Interviewer: The target is a DUF306 domain-containing protein from Chloroflexus.

Target sequence: MLLLVMFLVACTNRSIPTTDLTNRQWQLIELEGQPPLPSEQALSMAFDNTGRISGFAGCNSFSGSYRVEGTTISISDVVTTLMACADDAVTTQEMMFHQALQAVTQYELNAGTLTLRDEHGVVRLRFQAF

Starting minibinder: MSLRELLVDALARLFPEFEEEIREAEEGGAEALERALERARRYYREQGEDSGQYRMFDFYAREVIRIFRKLEREAQ

In silico complex, binder last:
Amino acid sequence: MLLLVMFLVACTNRSIPTTDLTNRQWQLIELEGQPPLPSEQALSMAFDNTGRISGFAGCNSFSGSYRVEGTTISISDVVTTLMACADDAVTTQEMMFHQALQAVTQYELNAGTLTLRDEHGVVRLRFQAF
Amino acid sequence: MSLRELLVDALARLFPEFEEEIREAEEGGAEALERALERARRYYREQGEDSGQYRMFDFYAREVIRIFRKLEREAQ
């Protein structure tokens, strides 16, 4: 009789909440513990259902690949447009954004907030769904 | 804490194959940094001039040099 209960566990959902991650646009609200610089266009990211990311890093657009497994995330093969930025602070933020994005290994979804952490558990990026 | 320090830190961490060289060149100003980045440019060129990594390196390296030269002029 105890063996029948084990079937339910084996059929449970995957640990990846793909609909919550991929059905949303993500606006950056925190980079390295600080709000991003004010801008006319929000810094943003989206995940599609084929393992690709795309977004805007303040000056240039970017795309790349992602993979999730449980609570881990890896981001790779990032490419950007190559436009000169309007000012040096925007250039600096864009570089910091890409450095932070390259460093993340963990993700957490909570009530419309996406939190990305590095291997040491430090929050590098935080987004709000919009 | 300074803008130039933040830029060098971001560049060094974004292109880790040259982290030490980039950080060491910071104190030598724009010319020293430019020399270090030219060595790094050769490495990324060998990855293929069409590679996304080379194009990102080349773009950000040029931006960092431009900003450093600007800051040097302002510090006169």

Designer: All structures here, and all gains or losses in binding, are computed rather than measured.

Interviewer: What does F59I do, in the binder's helix 4?

Designer: F59 rests against target loop residues L82, M83 and A84. The mutant underperforms badly in silico and cannot be placed reliably on the target. Isoleucine is hydrophobic too, but its short, branched shape may not cover the loop as a flat ring does.

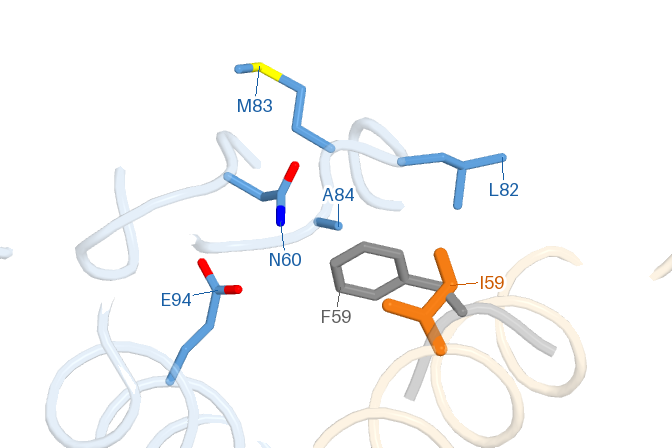
F59I beside target L82, M83 and A84, with the old side chain gray, the new one orange and target residues blue. The close-ups each come from a single predicted structure, whose polar contacts are dashed; the text follows the consensus of the predictions, so the two can differ.

Interviewer: And L14N, in helix 1, where the leucine touches target H98?

Designer: It is predicted to weaken binding, so the starting design remains the incumbent. No dependable binding arrangement emerges. A polar amide probably makes a poor substitute for leucine's nonpolar surface against the histidine ring.

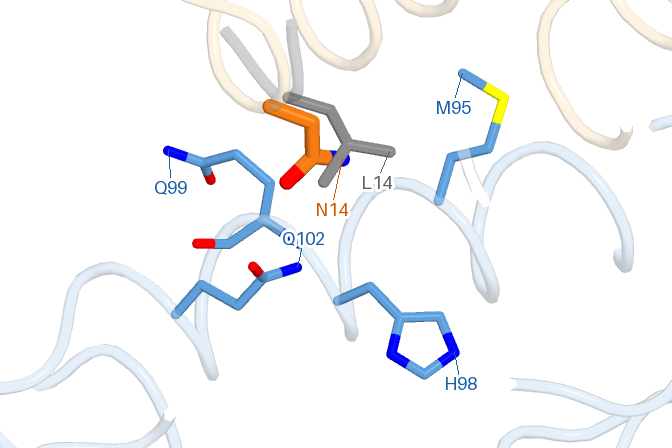
L14N near target M95, H98, Q99 and Q102.

Interviewer: What about F59K, which trades the ring on the target's L82–A84 loop for a charge?

Designer: Predicted binding is essentially unchanged, and the incumbent stays. Lysine keeps contact with target L82, hydrogen-bonds to the M83 backbone and forms a salt bridge with E94, while binder L7 loses target M95. The new polar interactions may compensate for the missing ring.

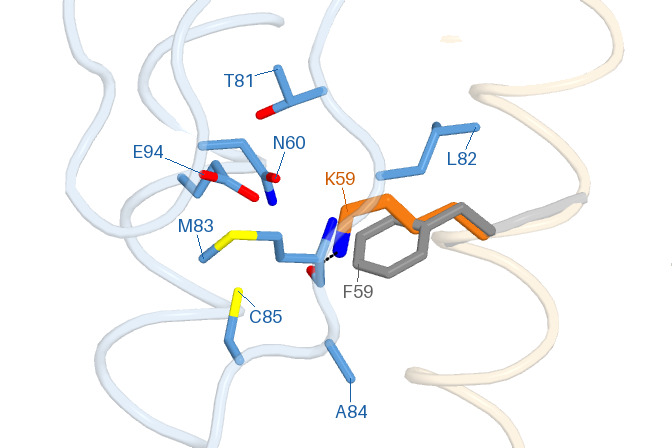
F59K with target L82, M83, A84 and E94.

Interviewer: Q53R changes a helix 4 residue with no consistent target contact. What happens?

Designer: It outperforms in silico and becomes the incumbent. Arginine finds no lasting partner either. Elsewhere, binder L14 gains target Q99 and binder I67 loses target T91. These contacts don't explain the improvement.

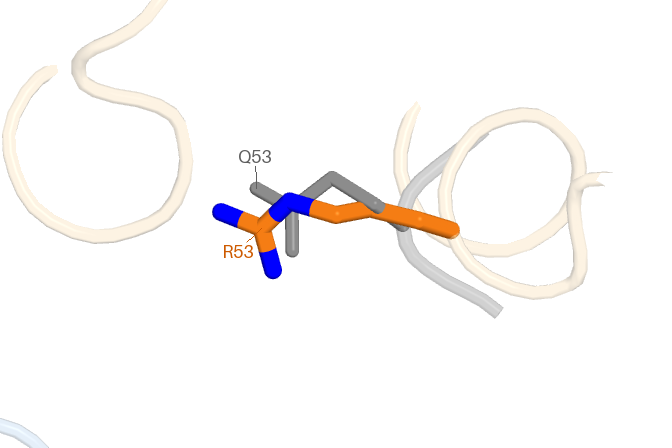
Q53R, with no target residue close enough to be drawn.

Interviewer: With R53 in place, how does L7M/A61S fare?

Designer: L7, in helix 1, touches target T92, while A61, in helix 4, has no regular target partner. The pair is predicted to strengthen binding and is carried forward. M7 reaches both T92 and M95 on the target, and S61 stays unengaged. Binder L3 adds target D88 and A89, and binder A10 adds M96, though binder M56 and E63 lose T80 and T91 respectively. Flexible methionine may help seat helix 1, but neither change is tested alone.

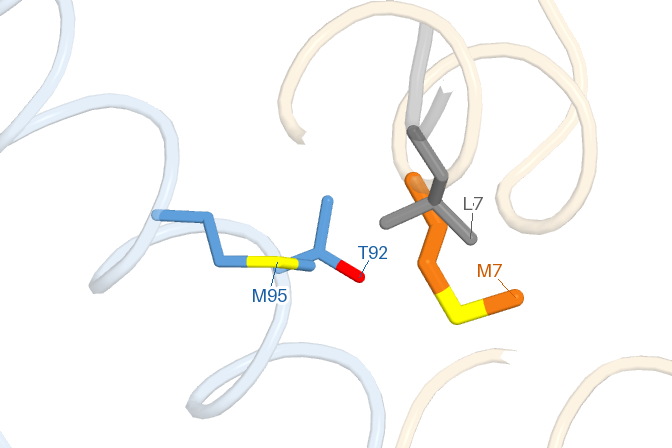
L7M beside target T92 and M95.

Interviewer: What about L3Q/R13K/R53T?

Designer: In the incumbent, L3 contacts target D88, A89 and T92. R13 lies against target Q99, near the positively charged R124, and R53 now hydrogen-bonds to target Q102. The mutant outperforms in silico, so all three changes are kept. Q3 only grazes D88 and A89, K13 retains Q99, and T53 has no persistent contact. Binder L14 gains target M95 but loses a backbone hydrogen bond with Q102, and binder M56 regains target T80. Less repulsion from R124 could contribute, although lysine is also positive and the changes aren't separated.

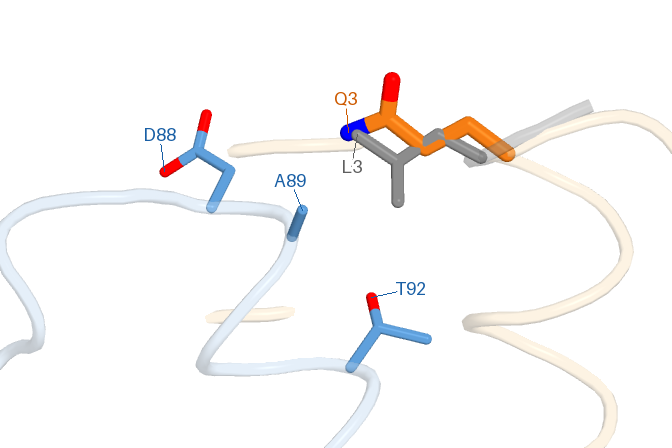
L3Q near target D88, A89 and T92.

Interviewer: How does K13Q/F59M/E63D compare with that incumbent?

Designer: K13 touches target Q99, F59 covers the L82–A84 loop, and E63 skims target A84 and T91. Binding is predicted to weaken sharply. Q13 adds a hydrogen bond to Q99 and D63 settles against T91, but M59 holds only L82. The reduced loop coverage may outweigh those gains.

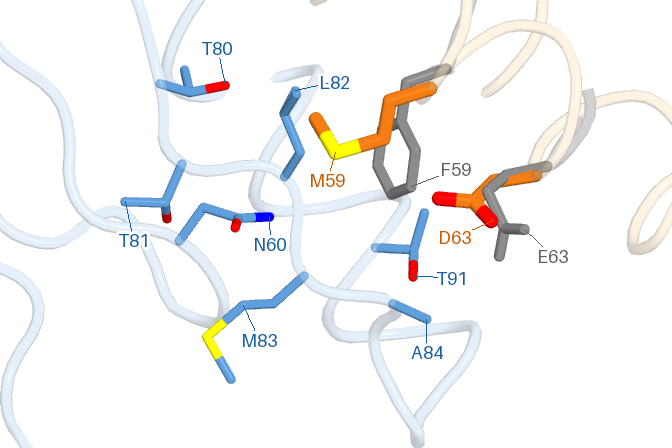
F59M/E63D with target L82, M83, A84 and T91.

Interviewer: And F59L/I67N? F59 lies on the loop, and I67 against target D88 and T91.

Designer: That mutant underperforms by a wide margin in silico. L59 reaches only target L82. N67 hydrogen-bonds to D88 but gives up T91, and binder R66 loses its salt bridge to D88. Either change could be costly, and a new hydrogen bond is no guarantee of a net gain.

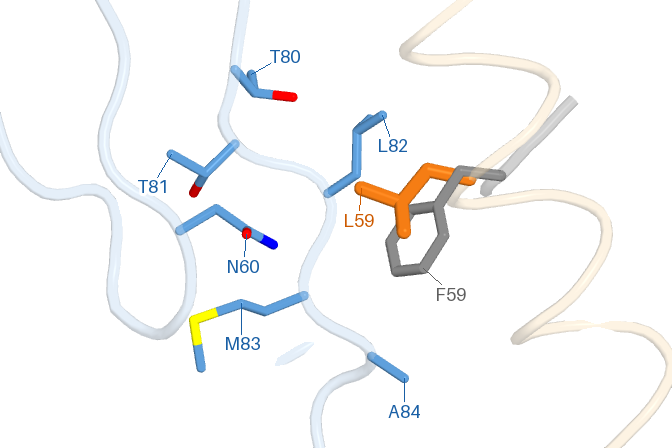
F59L beside target L82, M83 and A84.

Interviewer: What comes of L14I/F59S/Y60T?

Designer: L14 contacts target M95, H98 and Q99, and F59 the loop. Y60 lies against target T91, E94 and M95, with a hydrogen bond to E94. The prediction is much weaker binding, with no trustworthy placement on the target. Replacing adjacent aromatic rings with small polar groups probably strips away much of the contact surface, though L14I may contribute too.

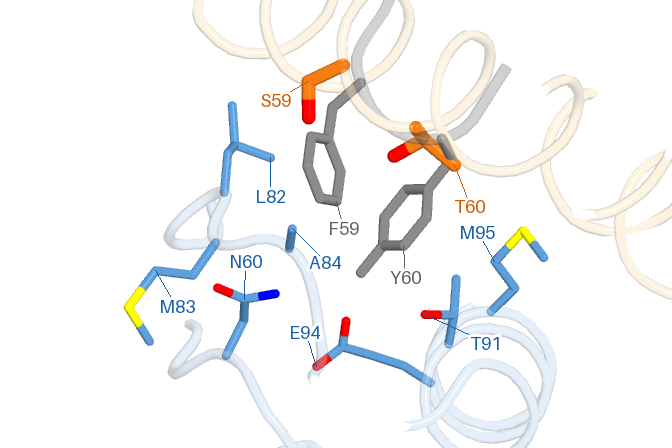
Y60T/F59S overlaid on the earlier design's pose, near target L82, M83, E94 and M95.

Interviewer: And K13Y/Y60W/K70H?

Designer: K13 meets target Q99, Y60 spans target T91, E94 and M95, and K70 forms a salt bridge with target D88. In silico, the mutant underperforms heavily. Y13 spreads over target Q99, Q102 and A103, but W60 loses T91 and the E94 hydrogen bond, and H70 hardly reaches D88. Tryptophan lacks tyrosine's hydroxyl and histidine is mostly neutral, so both may suit these acidic partners less well.

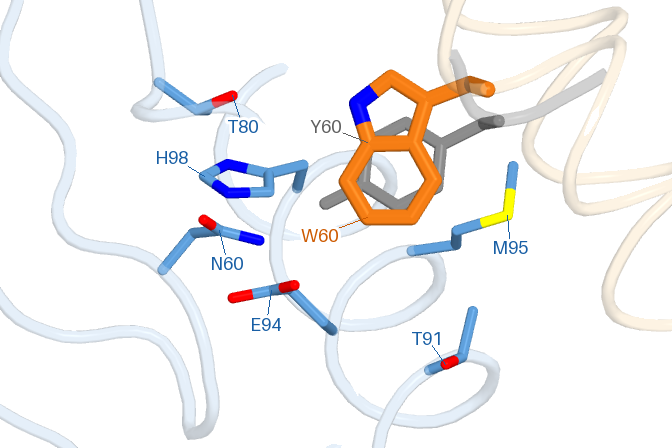
Y60W among target T91, E94, M95 and H98.

Interviewer: What does L14F do alone, where leucine meets target M95, H98 and Q99?

Designer: It is predicted to weaken binding greatly. Phenylalanine keeps H98 and Q99 but loses M95. Together with the asparagine result, this suggests that the site needs leucine's shape as well as its nonpolar character.

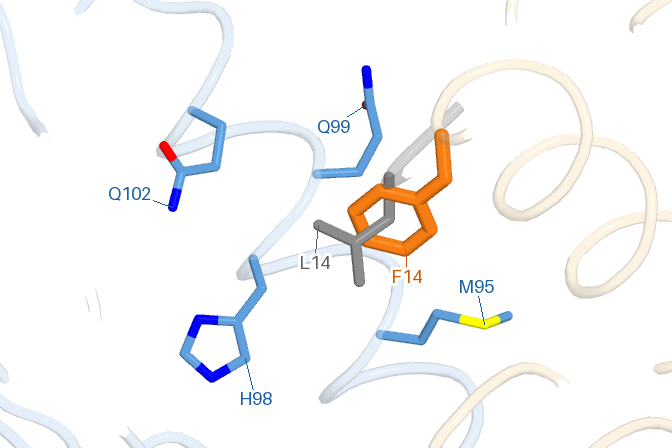
L14F beside target M95, H98 and Q99.

Interviewer: And M56A, in helix 4? The methionine touches target T80 and H98.

Designer: The mutant underperforms in silico. Alanine loses both contacts and merely brushes target L82, while binder L14 loses target M95. A methyl group seems too short to bridge the target's loop and helix.

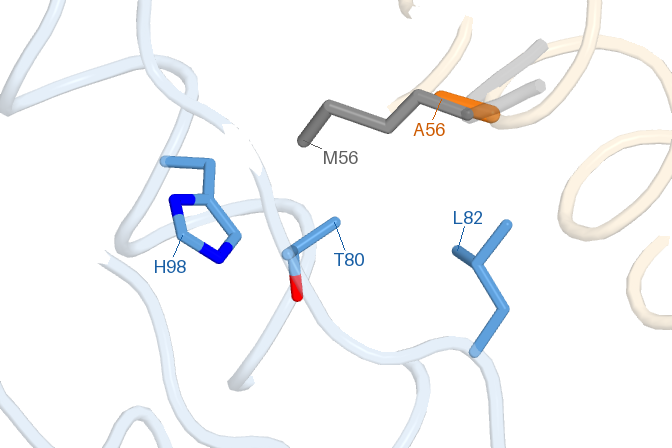
M56A with target T80, L82 and H98.

Interviewer: How about M7Q, where the incumbent's methionine rests on target T92?

Designer: Predicted binding falls steeply. Glutamine keeps that contact and hydrogen-bonds to T92 and the backbone of target D88, while binder L14 loses target M95. Those bonds may not repay the cost of pulling an amide out of water into a spot that accepts leucine or methionine.

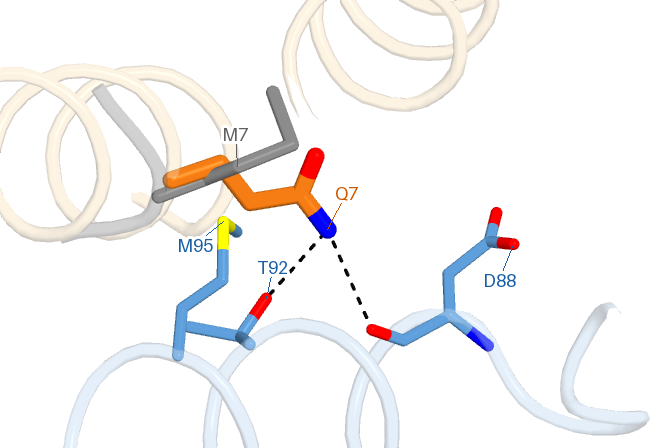
M7Q near target D88, T92 and M95.

Interviewer: What happens with M56L/F59Y/I65A?

Designer: M56 bridges target T80 and H98, F59 covers the loop, and I65 has no sustained target contact. The mutant falls far behind the incumbent in silico. L56 only skims target T80 and L82. Y59 keeps L82 and M83 and hydrogen-bonds to the M83 backbone, but loses A84. A65 remains off the interface. Poorer fit at 56 or 59 could be responsible, as could lost packing within the binder at 65.

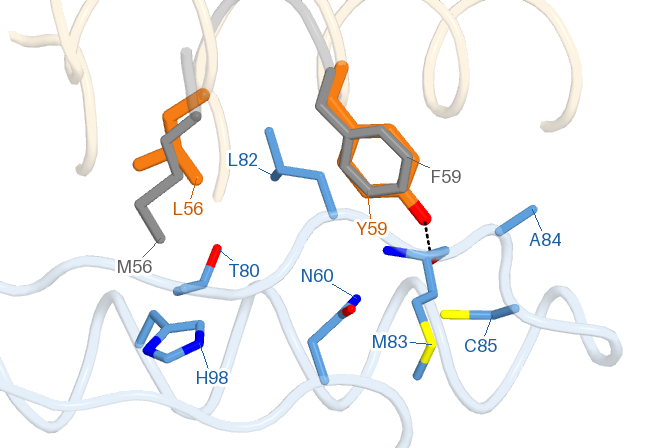
F59Y/M56L with target T80, L82, M83, A84 and H98.

Interviewer: And M7Q/F59L, changing the residues on target T92 and the L82–A84 loop?

Designer: The pair is predicted to weaken binding severely. Its position on the target is too uncertain to read contacts from. M7Q is already damaging alone, so this says little about leucine at 59.

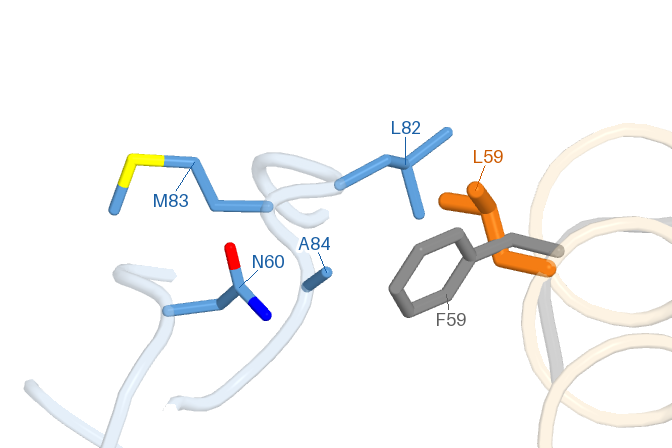
F59L superimposed on the earlier design's pose, beside target L82, M83 and A84.

Interviewer: How does K13R/L14F/M56L do?

Designer: K13 touches target Q99, L14 meets target M95, H98 and Q99, and M56 spans target T80 and H98. The mutant strongly underperforms in silico. R13 keeps Q99 but again sits near target R124, and F14 retains only Q99. L56 contacts target V78, T80 and H98, while binder F59 loses M83 and A84. L14F may be enough to explain this, with charge repulsion possibly adding to it.

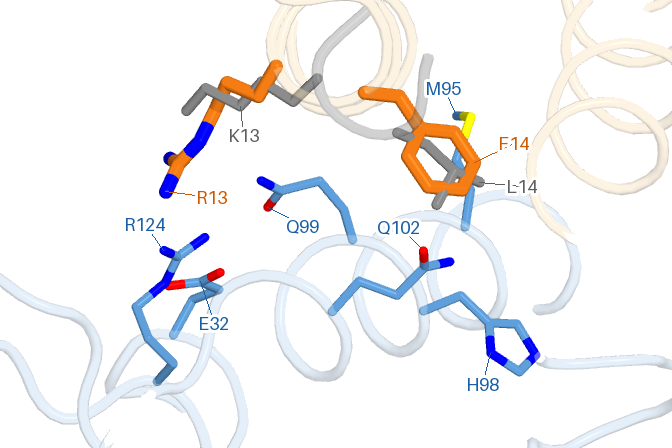
L14F/K13R near target M95, H98, Q99 and R124.

Interviewer: What about L14F/R66G? L14 sits on the target helix around H98, and R66 forms a salt bridge with target D88.

Designer: Binding is expected to be far weaker, and no convincing complex emerges. Glycine removes the charge and tends to destabilize helices, but its effect can't be separated from that of L14F.

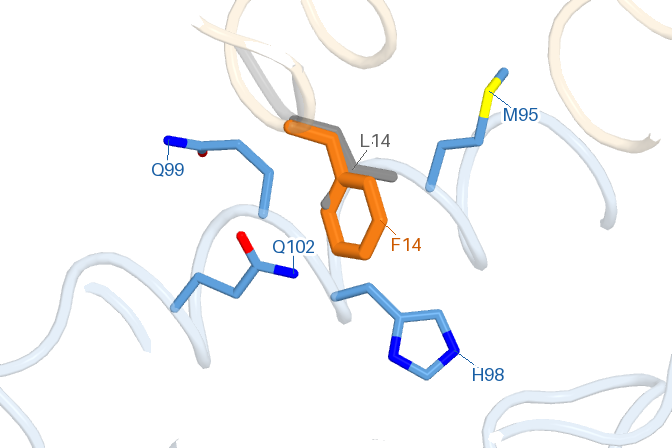
L14F laid onto the earlier design's pose, near target M95, H98 and Q99.

Interviewer: And L6T/V64W? L6 lightly touches target T92, and V64 sits against target M95.

Designer: This mutant underperforms drastically in silico, and its binding arrangement is unresolved. Tryptophan may be too bulky for the space beside M95, although threonine could also unsettle helix 1.

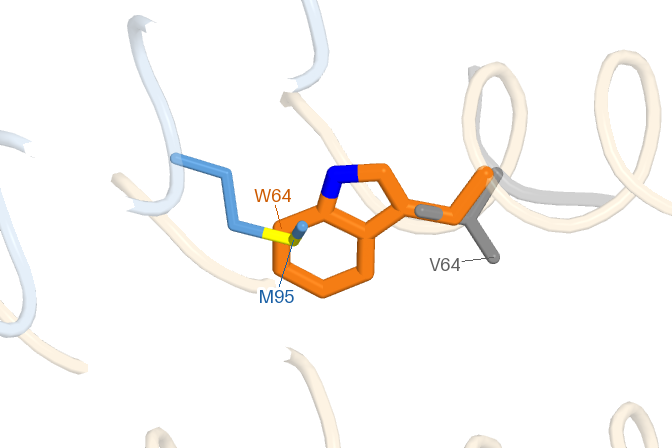
V64W overlaid on the earlier design's pose, beside target M95.

Interviewer: Which design comes out best overall?

Designer: The incumbent carrying L3Q/L7M/R13K/Q53T/A61S, in which threonine has replaced the interim R53. It is predicted to bind far more strongly than the start, with a confidently modelled interface.

Final sequence: MSQRELMVDALAKLFPEFEEEIREAEEGGAEALERALERARRYYREQGEDSGTYRMFDFYSREVIRIFRKLEREAQ

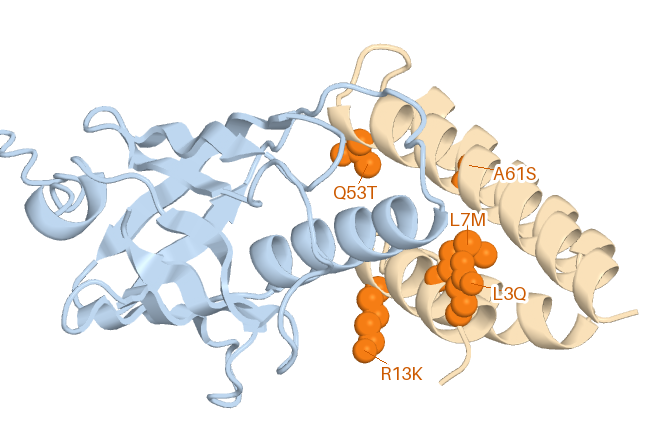
The final complex, with the target pale blue, the binder pale orange and side chains that differ from the start as orange spheres.

Interviewer: So what does this target want from a binder?

Designer: The predictions favor a closely fitted, largely nonpolar face on binder helices 1 and 4. Target M95 is its center, surrounded by binder A10, L11, L14, Y60 and V64. Leucine is preferred at 14, and methionine works at 7, against target T92, and at 56, between target T80 and H98.

Phenylalanine at 59 covers the target's L82–A84 loop, though lysine does about as well, apparently through polar interactions. Tyrosine at 60 offers a ring and a hydrogen bond to target E94. Binder R66 and K70 pair with target D88, with binder I67 against D88 and T91, while binder K13 meets target Q99. Support for the choices at 13, 60, 64, 66, 67 and 70 is less direct, since they change only in combinations.

The predictions disfavor asparagine or phenylalanine at 14, glutamine at 7, alanine at 56, isoleucine at 59 and possibly bulk at 64. Overall, they favor preserving nonpolar fit over trading it for extra hydrogen bonds.